Q: An arginine near the target's C-terminus meets the binder with both its side chain and its backbone. The target is the EKC/KEOPS complex subunit CGI121 from Eremothecium, and the binder is a 71-residue minibinder.

Target sequence: MLTTTIPQFPDTKLYISLFRNVSNAPEIVDSLAELPYSIIDARTLLSREQLLSAVYRAMLEKHCNKLRTRNLHTEVLLCLSPTSNVMSQIGDAMKRFGIKKDSTSVVLVKAVTGDETFDPKGFSEVIRGEELEFSDTALRESADIDTIRENYKLKCFECERLEELSAALVHAIQLRGL

Starting binder: QKVDEKELDEAIRILIGYPSSIPRSDYEYQFKMAKKYIATMSEEEKKEVLKNIKKRIKMAKKVDKEAKERQ

In silico complex, binder last:
């Protein structure tokens, strides 16, 4: 599990964990609206910076009262999407990046602001699977590079190293969209 | 109608330098990668990107100012 804080948001603590061999994805999908987490299909994630860039952008939107979705955790999934048109983007972002009934690896994000309490066991109470270190090494084991390139329209983007692809994802998240 | 490339480059530099968590040595690498990514875009897309960057710079400055006033 990663516990971290973004410097511009000192009042918000982030809890982020990666799970593999997830056995209860259909049950999670059926109750997703009631869960206070971002739950992301790990096939769509390449790096810590990719996810943290989306979290940062979602926190900017929330702080400025410009959320396009119901809450910060849903906004994170919208911010993962590189689209420039918001009209139908929320549903598309959830379908592309969110947990699916066939997901076997997922990432959970919980943002805790102020004196709000959060028990990290909450992730393991929802997810039936093996918790991993949230690291670039672990993320690369579940990443689907072809799916990631498709989601970001980078099929023809030439790079020799995954670090270059990761930087392109970061910039797609930070530069595009509404 | 063509986007002002100098204005776009300056805006990108300001935005990518704003997250204080990025080490300074990574800044020029990130700028190079941002330009590589933007090179895949049409002129219409670049105009939209410039508009979005300006909006986000304003938001980030507002957050930073408010955080400093609390500290």
């Amino acid at each position: 599990m990663l516990t971290t804080t973004i410097p511009q948001f000192p009042d918000t603590k982030l809890y982020i964990s990666l799970f593999r061999n997830v056995s209860n994805a259909p049950e999670i999908v059926d109750s997703l609206a009631e869960l206070p987490y971002s739950i992301i299909d790990a096939r769509t994630l390449l790096s810590r910076e990719q996810l943290l860039s989306a979290v940062y952008r979602a926190m900017l939107e929330k702080h400025c009262n410009k959320l396009r979705t119901r809450n910060l955790h849903t906004e994170v999934l919208l911010c993962l999407s590189p689209t420039s048109n918001v009209m139908s983007q929320i549903g598309d972002a959830m379908k592309r990046f969110g947990i699916k009934k066939d997901s076997t690896s997922v990432v959970l994000v919980k943002a805790v602001t102020g004196d709000e309490t959060f028990d990290p066991k909450g992730f393991s109470e929802v997810i039936r699977g093996e918790e991993l270190e949230f690291s670039d090494t672990a993320l690369r084991e579940s990443a689907d590079i072809d799916t990631i390139r498709e989601n970001y329209k980078l099929k023809c983007f030439e790079c020799e190293r995954l670090e270059e692809l990761s930087a392109a994802l970061v910039h797609a998240i930070q530069l595009r969209g509404l | 109608q063509k986007v002002d490339e100098k204005e776009l480059d300056e805006a990108i530099r300001i935005l990518i330098g704003y997250p204080s968590s990025i080490p300074r040595s990574d800044y020029e690498y990130q700028f190079k990668m941002a330009k590589k990514y933007i090179a895949t875009m049409s002129e219409e897309e670049k105009k939209e990107v410039l508009k979005n960057i300006k909006k986000r710079i304003k938001m980030a400055k507002k957050v930073d100012k408010e955080a400093k006033e609390r500290q």

How do they fit together?

A: The structures here are modeled, so every effect on binding is a prediction too. That arginine is target R176. The binder's second helix lies across target F157, E164 and H171. Its third follows the target's tail, around R176, toward target L60 and H63, while its first touches target P7.

Q: The starting binder is the working design for now. What does the first trial, D64Y, do?

A: Binder D64, in the third helix, only grazes target Q8. The mutant outperforms the start in silico and becomes the working design. Y64 finds no lasting partner, though binder P19 gains a backbone hydrogen bond to target Q8 and binder Y37 reaches target A168. Other contacts disappear, and the benefit may be indirect.

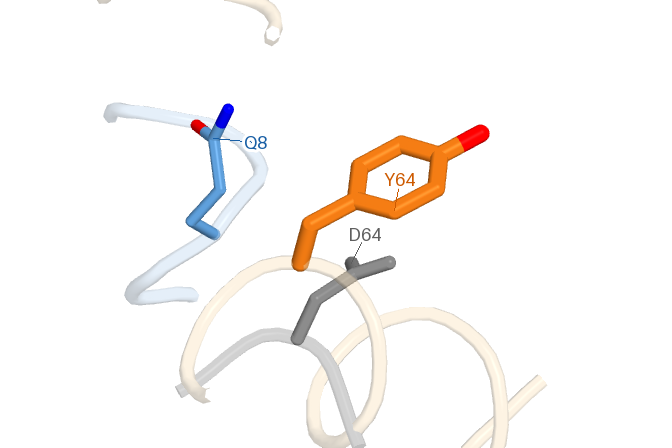
D64Y beside target Q8, with the old side chain gray, the new one orange and the target blue. In every panel, a dashed line is a polar contact in that particular model; the text goes by what most predictions agree on, which may be fewer bonds.

Q: What about R56K/E66D, in the same helix?

A: Binder R56 hydrogen-bonds to the backbone of target Q174 and G177, near the like-charged target R57, and binder E66 bonds to target H63. In silico, the pair underperforms the working design. K56 still bonds to the tail's backbone and D66 to the histidine, so the contacts leave the loss unexplained.

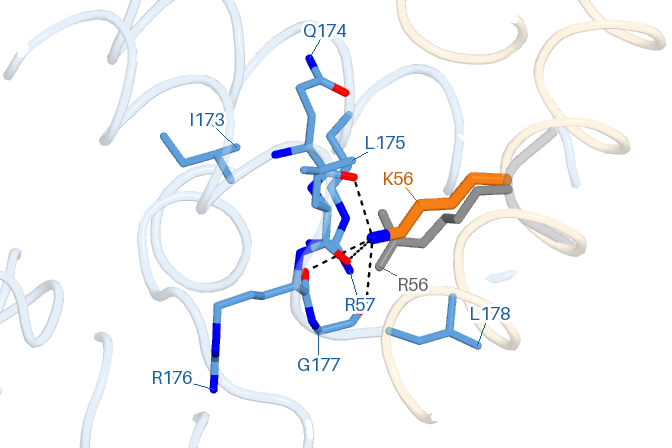
R56K with target R57 and I173 through L178.

Q: How does S20D/A60T fare?

A: Binder S20, in the first helix, rests against target Y56, and binder A60, in the third, brushes target Y56 and L60. This variant underperforms in silico. D20 trades the ring contact for a hydrogen bond to target Q174, while T60 remains marginal. Added polarity may suit this hydrophobic patch poorly.

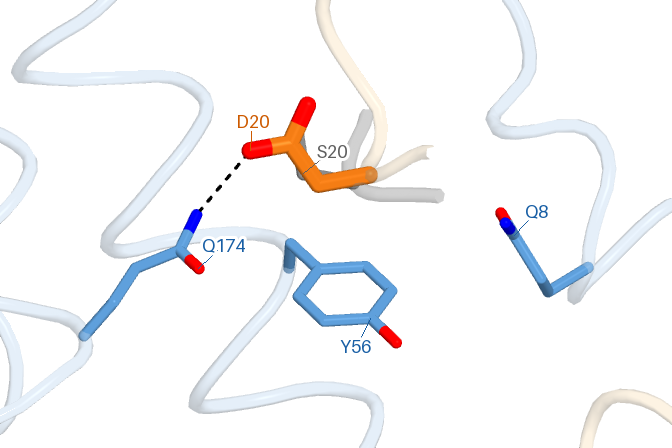
S20D with target Q8, Y56 and Q174.

Q: And K36E/E48Y?

A: Binder K36, in the second helix, lies against target F157, bonds to the backbone of target E158 and forms a salt bridge with target E164. Binder E48, in the third, has no stable partner. The result underperforms in silico by a wide margin. E36 merely skims target F157, although Y48 reaches target S84 and G177. Reversing a charge beside acidic residues is the likelier cause.

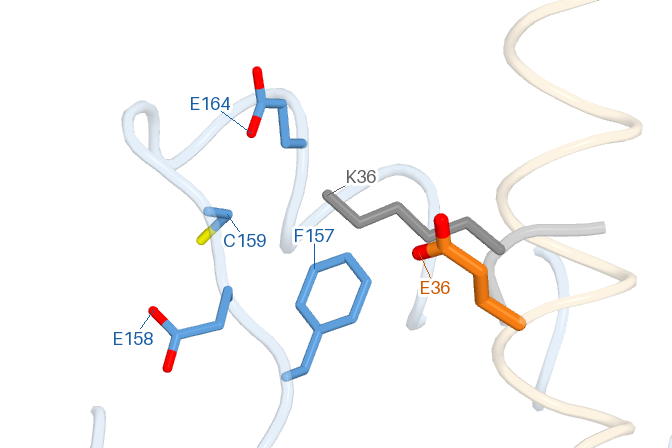
K36E among target F157, E158, C159 and E164.

Q: What happens with P19F/A60I?

A: The backbone of binder P19, in the first helix, bonds to target Q8, and binder A60 lightly touches target Y56 and L60. Together the mutations underperform in silico. F19 loses that bond and meets target S53, V170 and Q174, while I60 leans on target L60. The extra hydrophobic contact may not repay the loss of proline's rigidity.

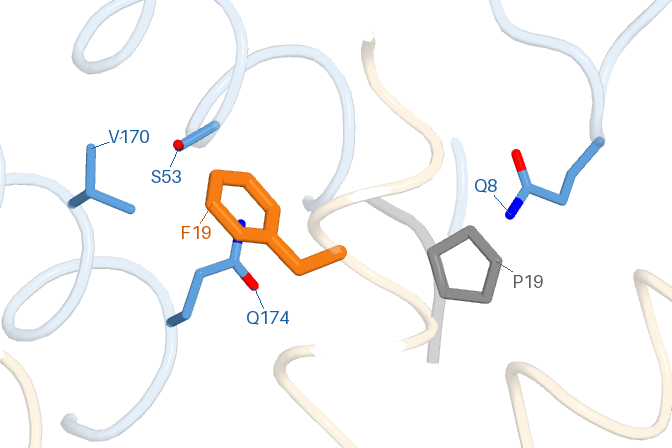
P19F with target Q8, S53, V170 and Q174.

Q: What comes of S20T/Q30D/K55L/R56A?

A: Binder S20 touches target Y56, and binder Q30, in the second helix, bonds to target H171. Binder K55 grazes target L178, while binder R56 holds the tail's backbone. This set underperforms heavily in silico. T20 and D30 preserve their contacts, but L55 has none and A56 loses the hydrogen bonds. Releasing the tail is a plausible cause, though no mutation is isolated.

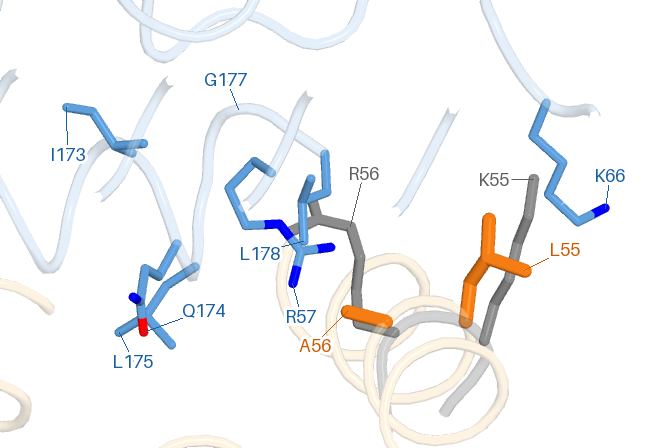
R56A and K55L near target R57, Q174, G177 and L178.

Q: Does Q1N/T40D matter?

A: Binder Q1 makes no lasting contact, and binder T40, in a loop, sits against target F157. The variant underperforms in silico. Neither new residue engages the target, so losing threonine's contact with the aromatic ring may be the cost.

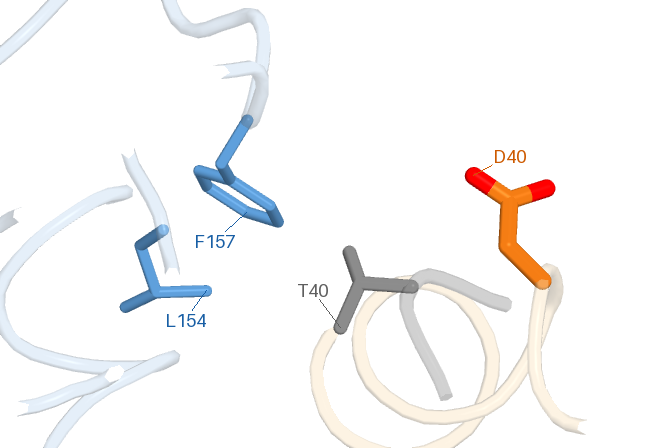
T40D near target L154 and F157.

Q: What about K6E/P23M/D26S/I53V?

A: Binder K6, in the first helix, and the loop residues P23 and D26 lack stable partners. Binder I53, in the third helix, just reaches target L175. This combination outperforms the working design in silico and is carried forward. M23 settles against target E49 and V170, and V53 against target L175, while E6 and S26 stay unengaged. Better nonpolar packing may explain the gain, but the credit belongs to the set.

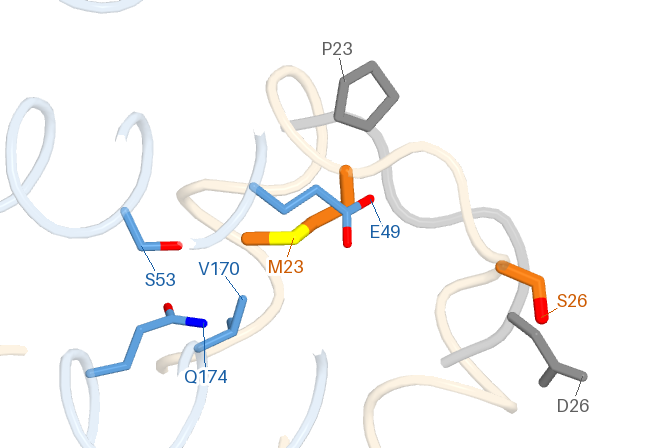
P23M and D26S with target E49, S53, V170 and Q174.

Q: What does E69L do on that background?

A: Binder E69, late in the third helix, has no steady partner on the target. The mutant is level with the working design in silico and is not kept. L69 has no partner either, which probably explains the indifference.

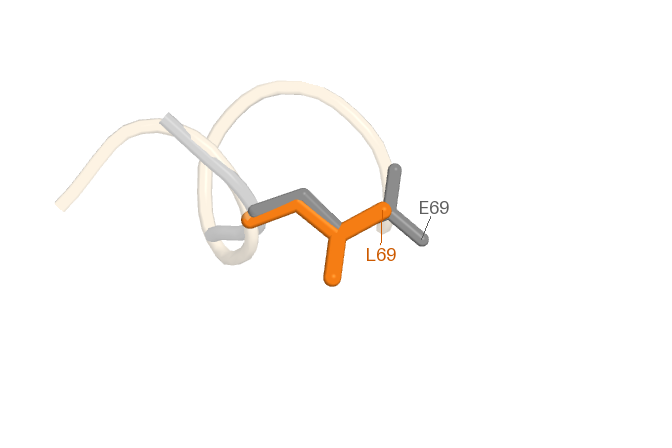
E69L, with no target residue close enough to draw.

Q: And R24S?

A: Binder R24, in the loop after the first helix, bonds to target E49 through its backbone. In silico it is roughly a tie, so the arginine stays. S24 keeps that bond and adds another to the same glutamate, apparently without net benefit.

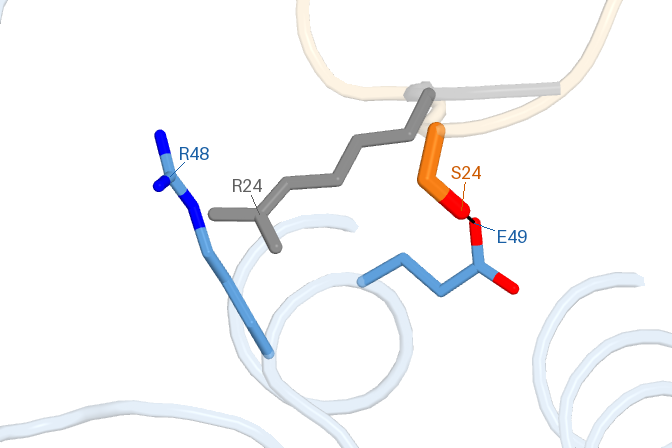
R24S beside target R48 and E49.

Q: How about its neighbor, S25K?

A: Binder S25 has only a glancing contact with target E49. The mutation makes little difference in silico and is dropped. K25 remains just as peripheral, suggesting that an opposite charge offers little unless it forms a salt bridge.

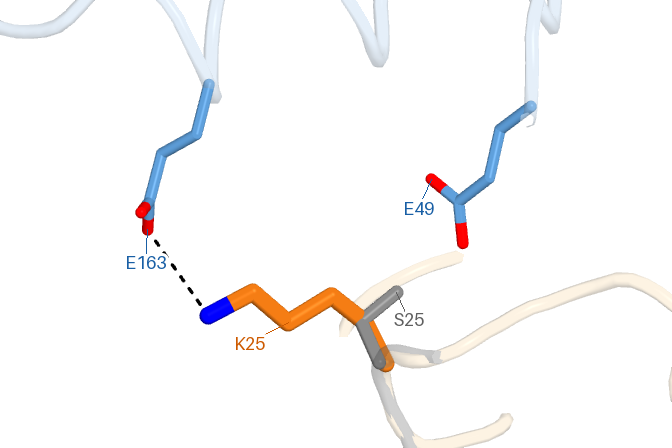
S25K with target E49 and E163.

Q: What follows from I22V/M23L/S25G/A67L?

A: Binder I22, in the first helix, nestles against target I6 and L52. Binder M23 touches target E49 and V170, binder S25 skims that glutamate, and binder A67, in the third helix, meets target Q8. The variant roughly matches the working design in silico and is not adopted. V22 keeps both partners, L23 retains only the valine, G25 has no contact, and L67 adds target P10. Preserving nonpolar side chains at 22 and 23 may be enough.

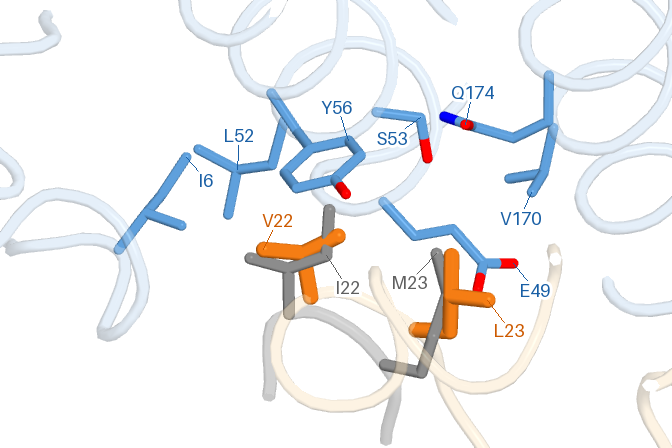
I22V and M23L with target I6, E49, L52 and V170.

Q: And Y18F/I22V/Y29K/M59L?

A: The backbone of binder Y18 bonds to target Q8, and binder I22 contacts target I6 and L52. Binder Y29, in the second helix, grazes target E163 and E164, and binder M59, in the third, covers target L60, E61 and C64. In silico, this set underperforms badly. F18 loses its bond, V22 slips from its partners, K29 makes no contact, and L59 exchanges target E61 for K66. Since V22 is tolerated in the previous trial, the other mutations or their combination probably matter more.

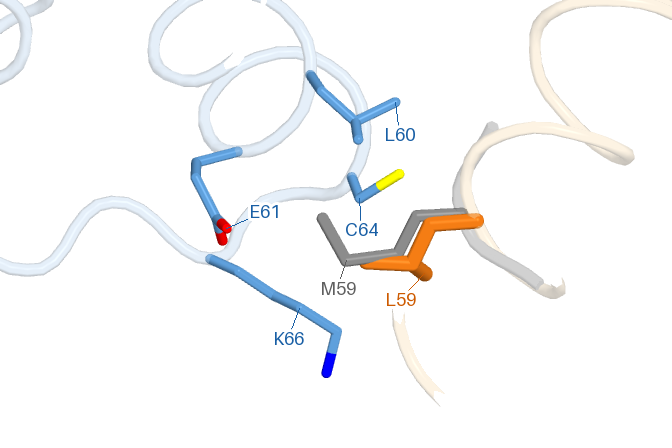
M59L among target L60, E61, C64 and K66.

Q: What does I22E do alone?

A: Binder I22 sits against the hydrophobic target pair I6 and L52. The mutant underperforms in silico. E22 only brushes target P7, and nearby binder P19, S21 and M23 each lose a contact. A charge here seems to loosen the whole segment.

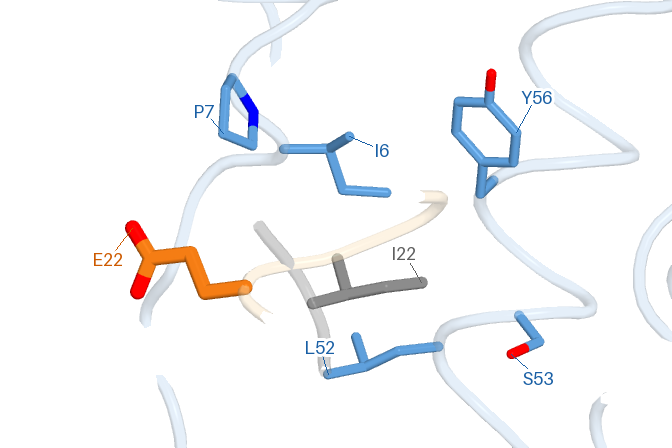
I22E with target I6, P7, L52, S53 and Y56.

Q: What about R70L?

A: Binder R70, at the end of the third helix, forms a salt bridge with target D11. The outcome is essentially unchanged in silico, and the arginine remains. L70 loses the bridge without replacing it, so this peripheral pairing probably contributes little.

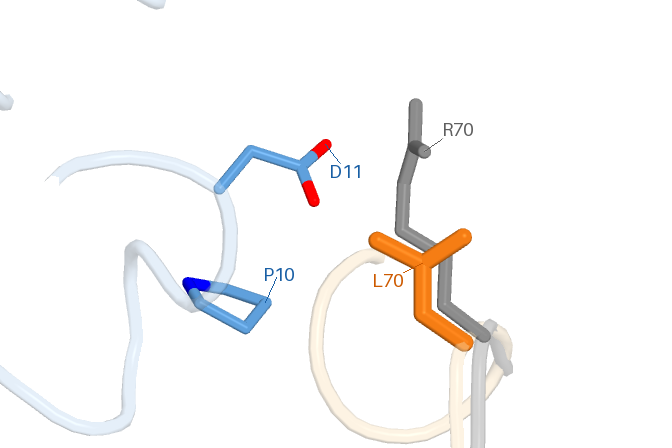
R70L near target P10 and D11.

Q: How does M41F/N52T do?

A: Binder M41, in the loop before the third helix, lies against target R176, and binder N52, within that helix, bonds to the backbone of target G177. In silico the pair outperforms the working design, and replaces it. F41 stays on the arginine, while T52 gives up the bond. Binder E48 takes over from E45 in the salt bridge to target R176, and binder R56 adds bonds to the backbone of target I173 and L178. An aromatic ring suits arginine, and the tail may fit better, but neither mutation is tested alone.

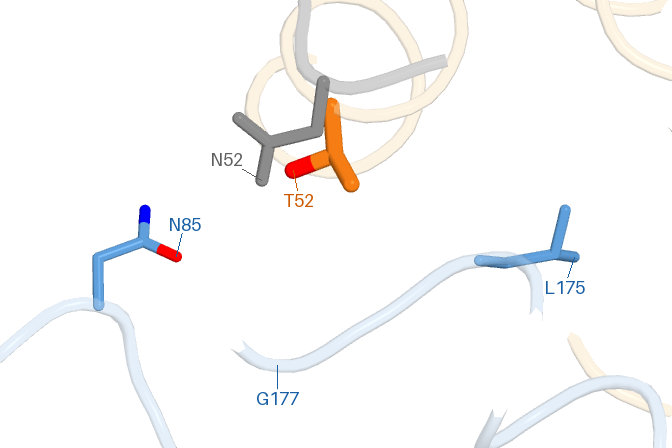
N52T with target N85, L175 and G177.

Q: What happens with I16H/I22W/M23K/E45Y?

A: Binder I16, in the first helix, skims target H171 and Q174, and binder E45, in the third, skims target R176. Binder I22 contacts target I6 and L52, and binder M23 contacts target E49 and V170. The variant underperforms sharply in silico. The binder shifts position: W22 moves to target E49, K23 disengages, H16 meets target V170, and Y45 bonds to target R176. Bulk at 22 and charge at 23 may dislodge the first helix.

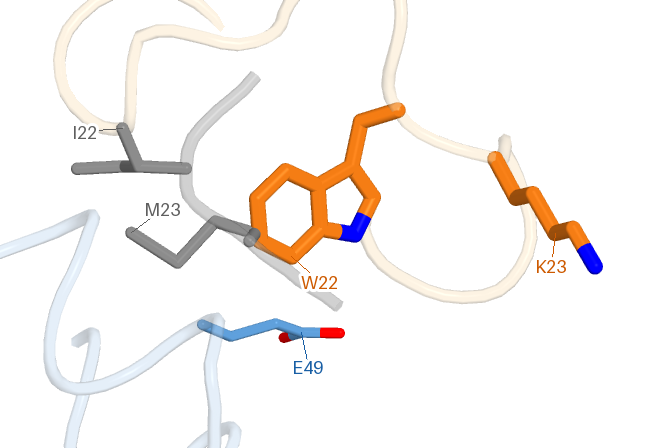
I22W and M23K near target E49, with the old binder laid onto the new pose.

Q: And I38L/F41M/R56Q/A67V?

A: Binder I38, in the second helix, grazes target L175. Binder F41 rests on target R176, binder R56 bonds along the tail, and binder A67 touches target Q8. This set underperforms in silico. L38 sits closer against the leucine, and M41 and V67 keep their partners, but Q56 bonds only to target Q174. Thinning that network is a likely cause, although removing the aromatic ring may contribute.

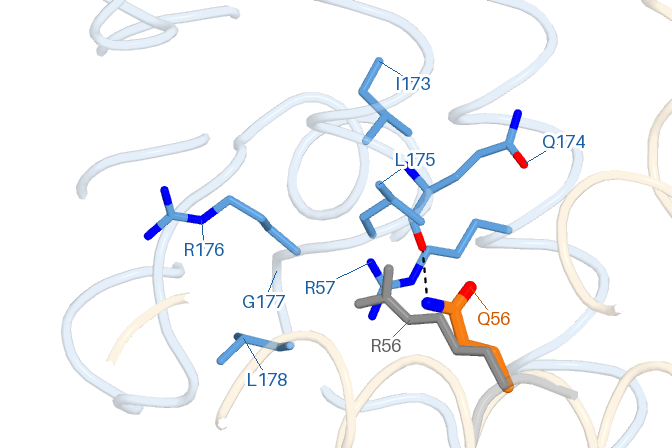
R56Q with target R57 and I173 through L178.

Q: Which design comes out best overall?

A: The one carrying K6E/P23M/D26S/M41F/N52T/I53V/D64Y. It far outperforms the start in silico, and its interface is predicted with confidence.

Final binder: QKVDEEELDEAIRILIGYPSSIMRSSYEYQFKMAKKYIATFSEEEKKEVLKTVKKRIKMAKKVYKEAKERQ

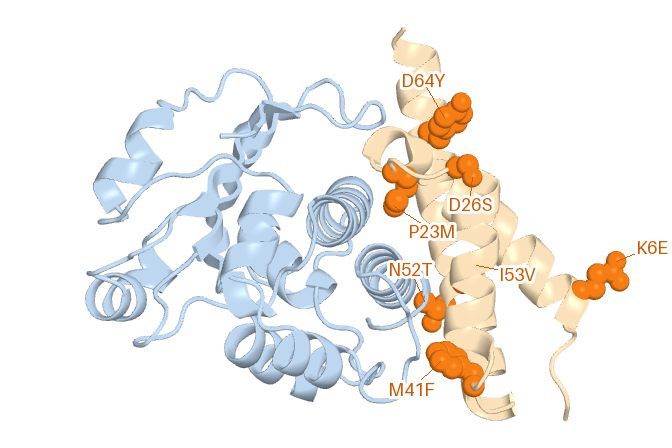
The final complex, with the target pale blue, the binder pale orange and side chains that differ from the start as orange spheres.

Q: What does this target want from a binder?

A: The predictions favor arginine at binder position 56, bonding along the backbone of the target's tail, and lysine at 36, facing target E158 and E164. Every variant replacing either underperforms, though always with other mutations present. Between those sites, binder Q30, A34 and Y37 surround target H171, with the latter two untested.

They also favor a modest hydrophobic side chain at binder 22 against target I6 and L52, and a nonpolar one at 23 against target V170. Binder F41 on target R176 and binder V53 on target L175 belong to favored combinations, while binder Y64 helps on its own without a steady contact.

The models argue against acidic residues at binder 22 and probably 36 and 40, against shortening 56, and against combining bulk at 22 with charge at 23. Binder positions 24, 25, 69 and 70 tolerate the substitutions tried, so an extra hydrogen bond or salt bridge at those edges is expected to add little affinity.